Interviewer: The target is an HTH LytTR-type domain-containing protein from Bacteroidota: MQKEKIYIQSQTGISFLDIKDILYCVAEGNYTKIMMTDNSSYIVSKHLKKIEEQLPAPIFFRCHRSWIINLNHVKEMCRNQKHTLIMNNHEAIKLSVRNIAKFRKTIDLCFNSFKN

The starting nanobody, numbered sequentially along its chain, is: QVQLQESGGGLVQAGGSLRLTCALSERTDNLLAMGWFRQPPGKEREFVASLRLVVRGTHYTDSVKGRFTISRDNAENTLYLQMNSLKTEDTAVYYCAAKYQNPSDPDTATVYWGQGTQVTVSS

Predicted structure:
């Protein structure tokens, strides 16, 4: 069964987050901000790496040292802006140079035909 | 390991409808996409429809657009093909496929196939 929710401990208590509604996670100082598709957010006292371990790959992609994005909420990739990803909330997130090849391979696997 | 079981095939008159079901027997970790293929009598297996789970989207071969709908149950490992306005040309063995990213070599993927279910459309 594919995981549908994660739980996190925030300042207000334990929250159960629907994975489909997570837009991205970003490192901010000593904590991680989890941005939701409804523009709400959660602040968690855990490093981004620990949050990444709770999230299903390859749906969630570590595109930067400080950013994990949900590939199902990427609207487009702009070629003219050094591989900028536009999210469904219109936010622009840059894909770090060392992750470009991995991103392209992940996308290619998703779109390639079903060959043996 | 991964097993796919199609069901819902059968004999139907032209203009009729069928819904095919494909059940996966195992986990959905690393699942990238699922699809339907068909093999008409005396012909090679051909693509019908696919559903990507990463960068979600659907794609259909031209001959079935507007008539067939691929969908998936989010809570279960079940893929559907709703086939409406069936034509005699849709007669084929229908195969389900599932594409998994390999855990030990994530730059590659493995495709698993079902055994097929017969769909026969009579005029």
């Amino acid at each position: 069964m594919q995981k549908e929710k994660i739980y996190i401990q925030s300042q207000t208590g334990i929250s159960f987050l629907d994975i489909k509604d997570i837009l991205y996670c970003v490192a901010e100082g000593n904590y991680t901000k989890i941005m939701m598709t409804d523009n709400s957010s959660y602040i968690v006292s855990k490093h981004l790496k620990k949050i990444e371990e709770q999230l299903p790959a390859p749906i969630f992609f570590r595109c930067h040292r400080s950013w994990i994005i949900n590939l199902n909420h990427v609207k487009e990739m702009c070629r003219n802006q050094k591989h900028t990803l536009i999210m469904n909330n219109h936010e622009a997130i840059k894909l770090s140079v060392r992750n470009i090849a991995k991103f392209r391979k992940t996308i290619d696997l998703c779109f390639n035909s079903f060959k043996n | 390991q991964v097993q796919l079981q199609e069901s819902g095939g059968g004999l139907v008159q032209a203009g009729g409808s069928l819904r095919l079901t494909c059940a996966l027997s195992e986990r959905t970790d690393n699942l990238l996409a699922m699809g339907w293929f068909r093999q008409p009598p005396g012909k090679e297996r051909e693509f019908v429809a696919s559903l990507r789970l990463v960068v979600r989207g659907t794609h259909y071969t031209d001959s079935v657009k507007g008539r067939f709908t691929i969908s998936r149950d989010n809570a279960e490992n079940t893929l559907y093909l709703q086939m409406n306005s069936l034509k005699t040309e849709d007669t084929a063995v229908y195969y389900c496929a599932a594409k998994y990213q390999n855990p030990s070599d994530p730059d590659t993927a493995t495709v698993y196939w079902g055994q097929g279910t017969q769909v026969t459309v009579s005029s």

Designer: All structures and binding changes here are computed predictions, not laboratory measurements.

Interviewer: Round one is A33L in the binder's CDR1. Would it lose grip on the target?

Designer: No, its predicted grip stays about the same. Alanine touches target F114, and leucine also reaches S113, but binder D107 loses its salt bridge to target K105. Gains and losses may cancel. The starting design remains the template for further edits.

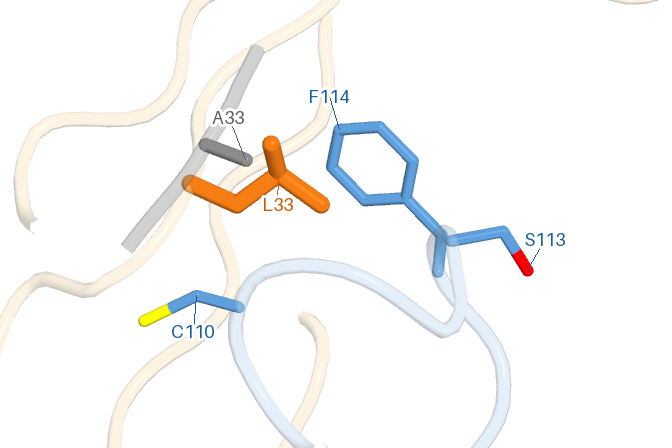
A33L beside target S113 and F114, with the old side chain gray, the new one orange and target residues blue. Dashes in these pictures mark polar contacts in a single prediction; some don't hold up in repeat predictions, and the text doesn't count them.

Interviewer: How would you classify V55L+D107E?

Designer: Neutral in the prediction, so the template stays. In CDR2, leucine keeps valine's contacts with target N72 and F111 and adds I107. In CDR3, glutamate still lies against target K105, but without the salt bridge.

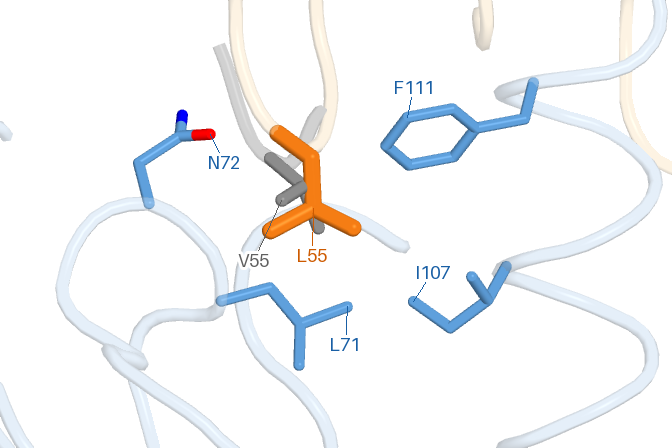
V55L with target L71, N72, I107 and F111.

Interviewer: Is R52P+V111G worse at binding than the template?

Designer: Yes, it is predicted to be far worse. In the template, CDR2's R52 rests against target C110 and F111, and CDR3's V111 against target F114. The variant cannot be placed reliably, so there are no new contacts to read. Proline restricts the backbone and glycine removes a side chain, and either could matter.

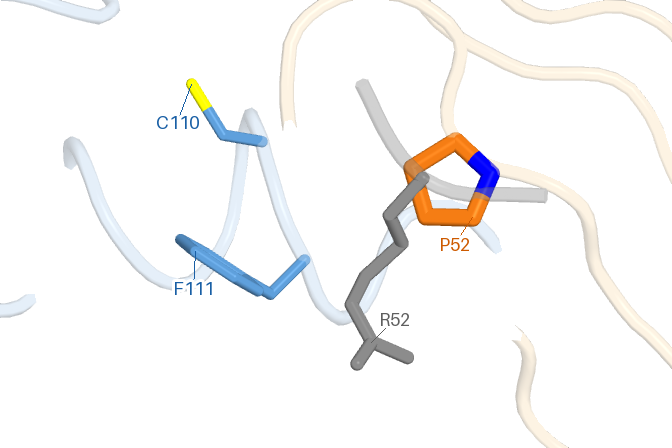
R52P with target C110 and F111.

Interviewer: Would R52F alone loosen the grip?

Designer: Yes, the predicted grip loosens greatly, again with no dependable binding arrangement. Phenylalanine might seem suited to the nonpolar target residues C110 and F111, but arginine apparently offers something it lacks, perhaps reach or its charged, hydrogen-bonding tip.

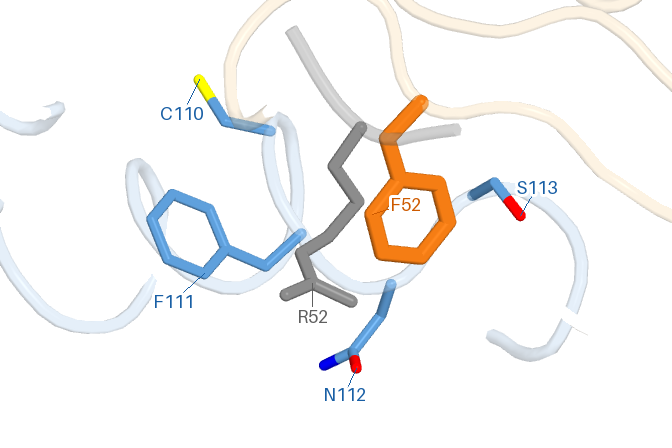
R52F with target C110, F111, N112 and S113.

Interviewer: Where does R52K+P106A fall?

Designer: It is predicted to reduce affinity sharply, and its placement is also uncertain. Lysine preserves the positive charge, so charge alone does not rescue this pair. Binder P106 in CDR3 only grazes target L109 in the template, though it may shape the loop.

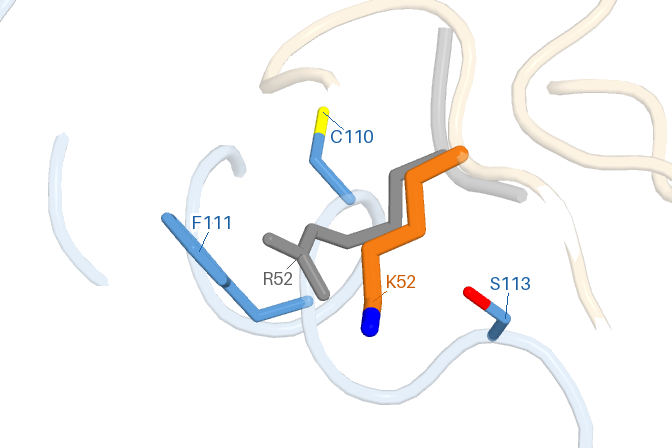
R52K with target C110, F111 and S113.

Interviewer: Does D107Y bind less well than the template?

Designer: Yes, its modelled binding is worse. Aspartate's salt bridge to target K105 gives way to tyrosine packing against K102 and T106, and the binder shifts. Binder L53 and V55 lose their backbone hydrogen bonds to target N72, suggesting that accommodating the ring disturbs CDR2. The starting design is still the template.

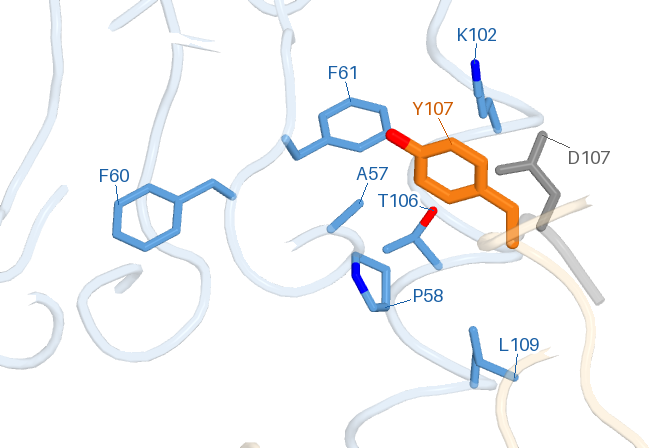
D107Y near target K102, T106 and L109, with the old binder laid onto the new pose.

Interviewer: Would V54I+V55F lose grip?

Designer: No, its predicted grip tightens, and it becomes the template. Isoleucine keeps valine's contacts with target P58, I59, L71 and C110. Phenylalanine retains target N72 and F111 while adding L71, F103, I107 and C110. Fuller coverage of this hydrophobic patch is a plausible reason, though neither CDR2 edit is tested alone.

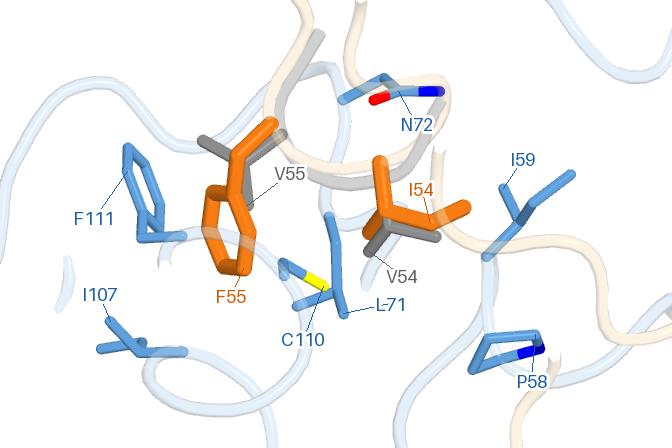
V54I+V55F with target P58, I59, L71, I107, C110 and F111.

Interviewer: Is R52K+F55Y affinity-enhancing, affinity-reducing or neutral?

Designer: Strongly affinity-reducing, as computed, so it is dropped. Lysine still meets target C110 and F111. Tyrosine hydrogen-bonds to the backbone of target L71, but of phenylalanine's packing partners it keeps only F111. Its hydroxyl may pull the ring off the patch, although lysine could share the blame.

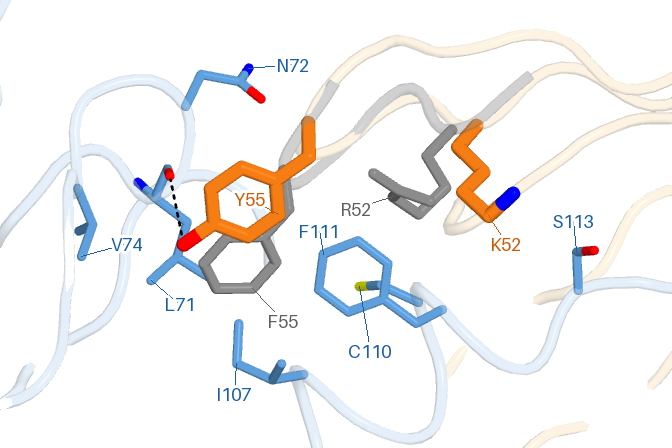
R52K+F55Y with target L71, N72, I107, C110 and F111.

Interviewer: Is L31I+R56I a poorer binder than the template?

Designer: No, it is predicted to be better, and both edits carry forward. CDR1 position 31 goes from no steady contact to brushing target Q2. In CDR2, I56 lies against target N72 as arginine does and adds a backbone hydrogen bond to it. Binder V111 gains one to target N116. Isoleucine's branching near the backbone may favor a suitable loop shape, but the edits cannot be credited separately.

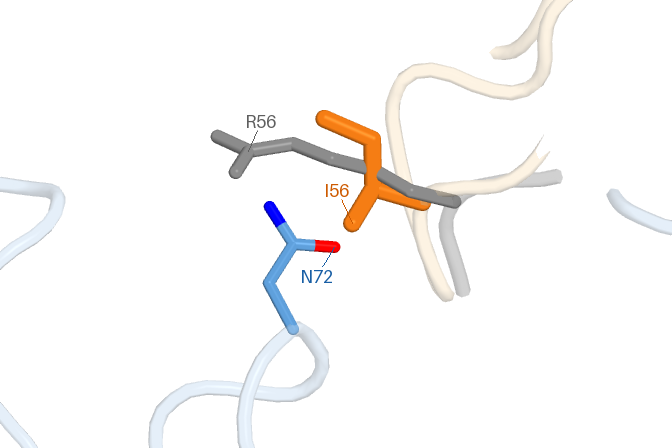
R56I beside target N72.

Interviewer: Would D29S+F55L weaken the hold?

Designer: Yes, the expected hold is much weaker, and the template stays. In CDR1, serine turns aspartate's glancing contacts into packing against target P56 and a hydrogen bond to the A57 backbone. Leucine, however, gives up target L71, F103, I107 and C110, and the backbone bonds just gained by binder I56 and V111 disappear. Those losses probably outweigh what serine adds.

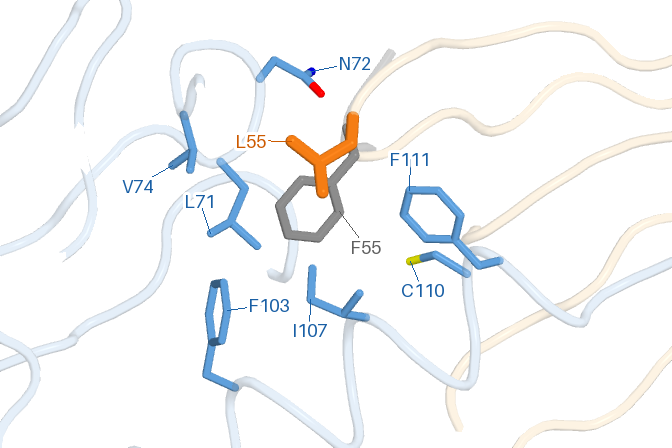
F55L with target L71, F103, I107, C110 and F111.

Interviewer: How would you classify R27M?

Designer: Affinity-enhancing in the prediction, and it joins the template. Arginine at this CDR1 position only skims target M1, whereas methionine pairs backbone to backbone with M1 and Q2. Binder framework residues R72 and N74 also gain contacts with target Q2. Since methionine's bonds use its main chain, it may help by letting the target's N-terminus settle alongside the loop.

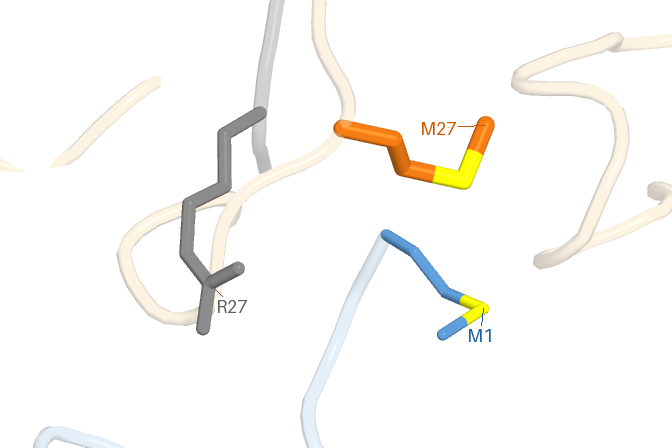
R27M beside target M1.

Interviewer: Is F55W worse at binding than that template?

Designer: Yes, far worse by prediction, so phenylalanine stays. Tryptophan keeps most of the hydrophobic partners, loses target T106 and adds a hydrogen bond to the L71 backbone. Meanwhile, binder L53 loses its bond to target N72, and binder N74 loses contacts with target M1 and Q2. The larger ring may fit only by displacing other parts of the interface.

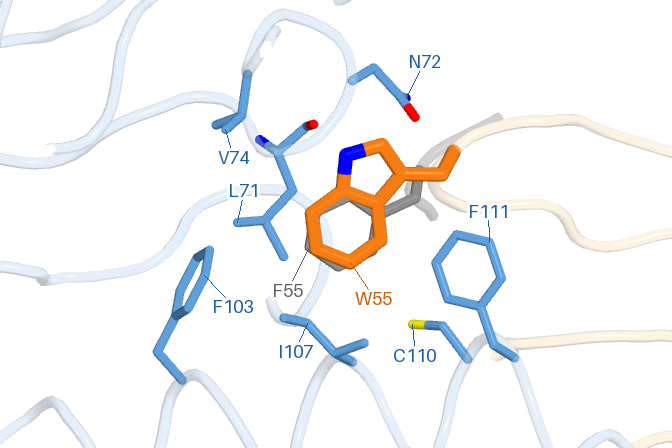
F55W with target L71, N72, F103, I107 and F111.

Interviewer: Would A98F+P106L lose grip?

Designer: Yes, its modelled grip loosens greatly, and neither edit is kept. Before and after, these CDR3 positions make only faint contact with target F114 and L109, respectively, which does not explain the drop. Binder M27, D29 and I31 lose contacts with target Q2 or K3, so the effect may be indirect.

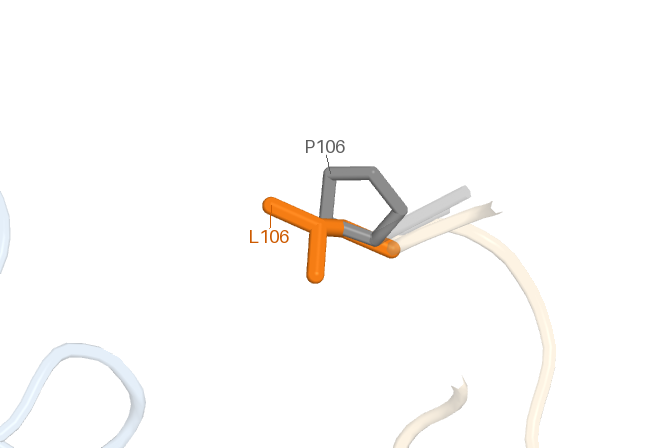
P106L, with no target residue close enough to be drawn.

Interviewer: Which class does D29T+R52W belong in?

Designer: Strongly affinity-reducing, as predicted, leaving the template unchanged. Threonine stays against target P56 but lacks aspartate's hydrogen bond to the K3 backbone. Tryptophan keeps target C110 and trades F111 for S113. Binder M27, I31 and R72 also lose contacts with target Q2. Either edit could be responsible.

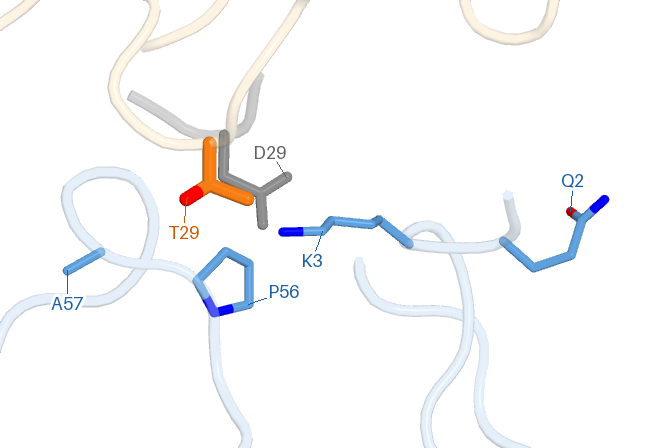
D29T with target Q2, K3, P56 and A57.

Interviewer: Does M27T+S50L bind less well than the template?

Designer: Yes, its computed binding is worse, so it is set aside. Threonine touches target Q2 but loses the backbone pairing with M1 and Q2. In CDR2, leucine meets target F114 just as serine does. The lost pairing is a likely cause, though leucine's bulk could contribute.

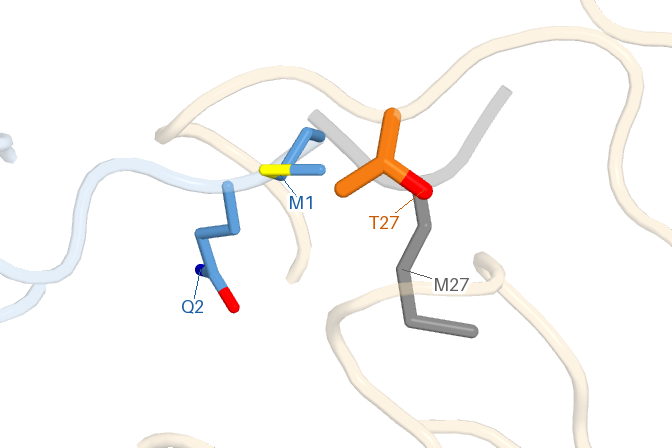
M27T beside target M1 and Q2.

Interviewer: Would I54L loosen the grip?

Designer: Yes, the predicted grip is far looser, so isoleucine stays. Both isomers touch target P58, I59, L71 and C110, so those partners do not explain it. Elsewhere, despite some new contacts, binder D29, I31 and L32 lose contacts with target K3, Q2 and P58, respectively. Moving the side chain's branch may alter how CDR1 sits.

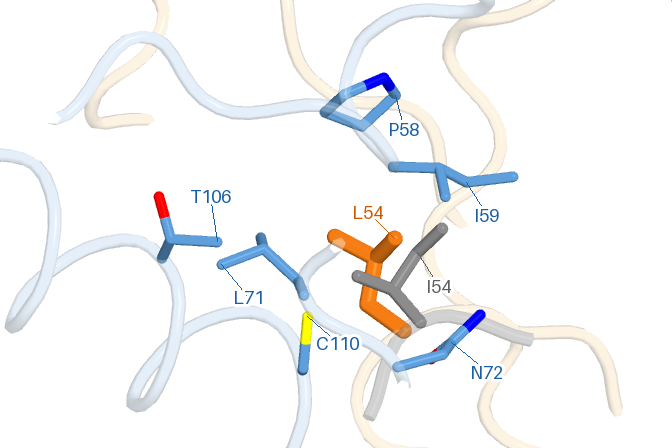
I54L with target P58, I59, L71 and C110.

Interviewer: Which design is best overall?

Designer: The one carrying R27M+L31I+V54I+V55F+R56I. It is predicted to bind far better than the start, with a confidently modelled interface. Its sequence is: QVQLQESGGGLVQAGGSLRLTCALSEMTDNILAMGWFRQPPGKEREFVASLRLIFIGTHYTDSVKGRFTISRDNAENTLYLQMNSLKTEDTAVYYCAAKYQNPSDPDTATVYWGQGTQVTVSS

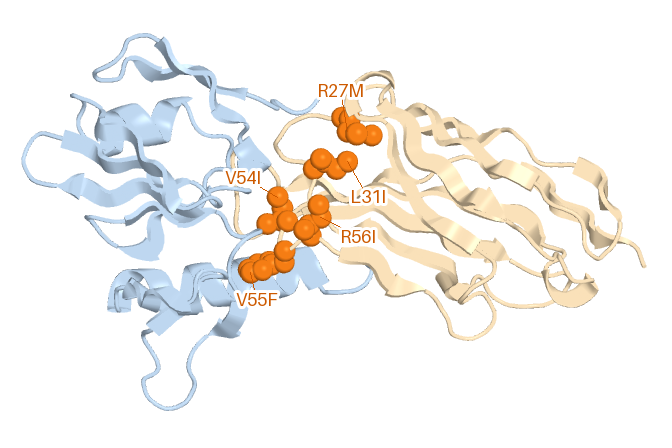
The whole final complex, with the target pale blue, the binder pale orange and side chains that differ from the start as orange spheres.

Interviewer: What does this target want from a binder?

Designer: The predictions favor closely fitted hydrophobic side chains in CDR2: isoleucine at 54 against target P58, I59, L71 and C110, and phenylalanine at 55 against the patch around target F103, I107 and F111. Alongside them, the backbones of binder L53, F55 and I56 hydrogen-bond to target N72. Arginine is favored at binder position 52, where every variant replacing it fares far worse, although only R52F isolates that position.

In CDR1, they favor methionine at 27, with its backbone paired to target M1 and Q2, and the best design keeps D29 bonded to the target K3 backbone. At the target's other end, F114 is surrounded by binder A33, F37, S50, A97, K99, V111 and W113, a largely nonpolar set.

The predictions argue against leucine at binder position 54, tryptophan at 55 and tyrosine at 107. With less certainty, because those edits come in pairs, they also discourage replacing F55 with leucine or tyrosine and adding bulk at 98 and 106. They favor packing that leaves the backbone bonds to target N72 and the target's N-terminus intact.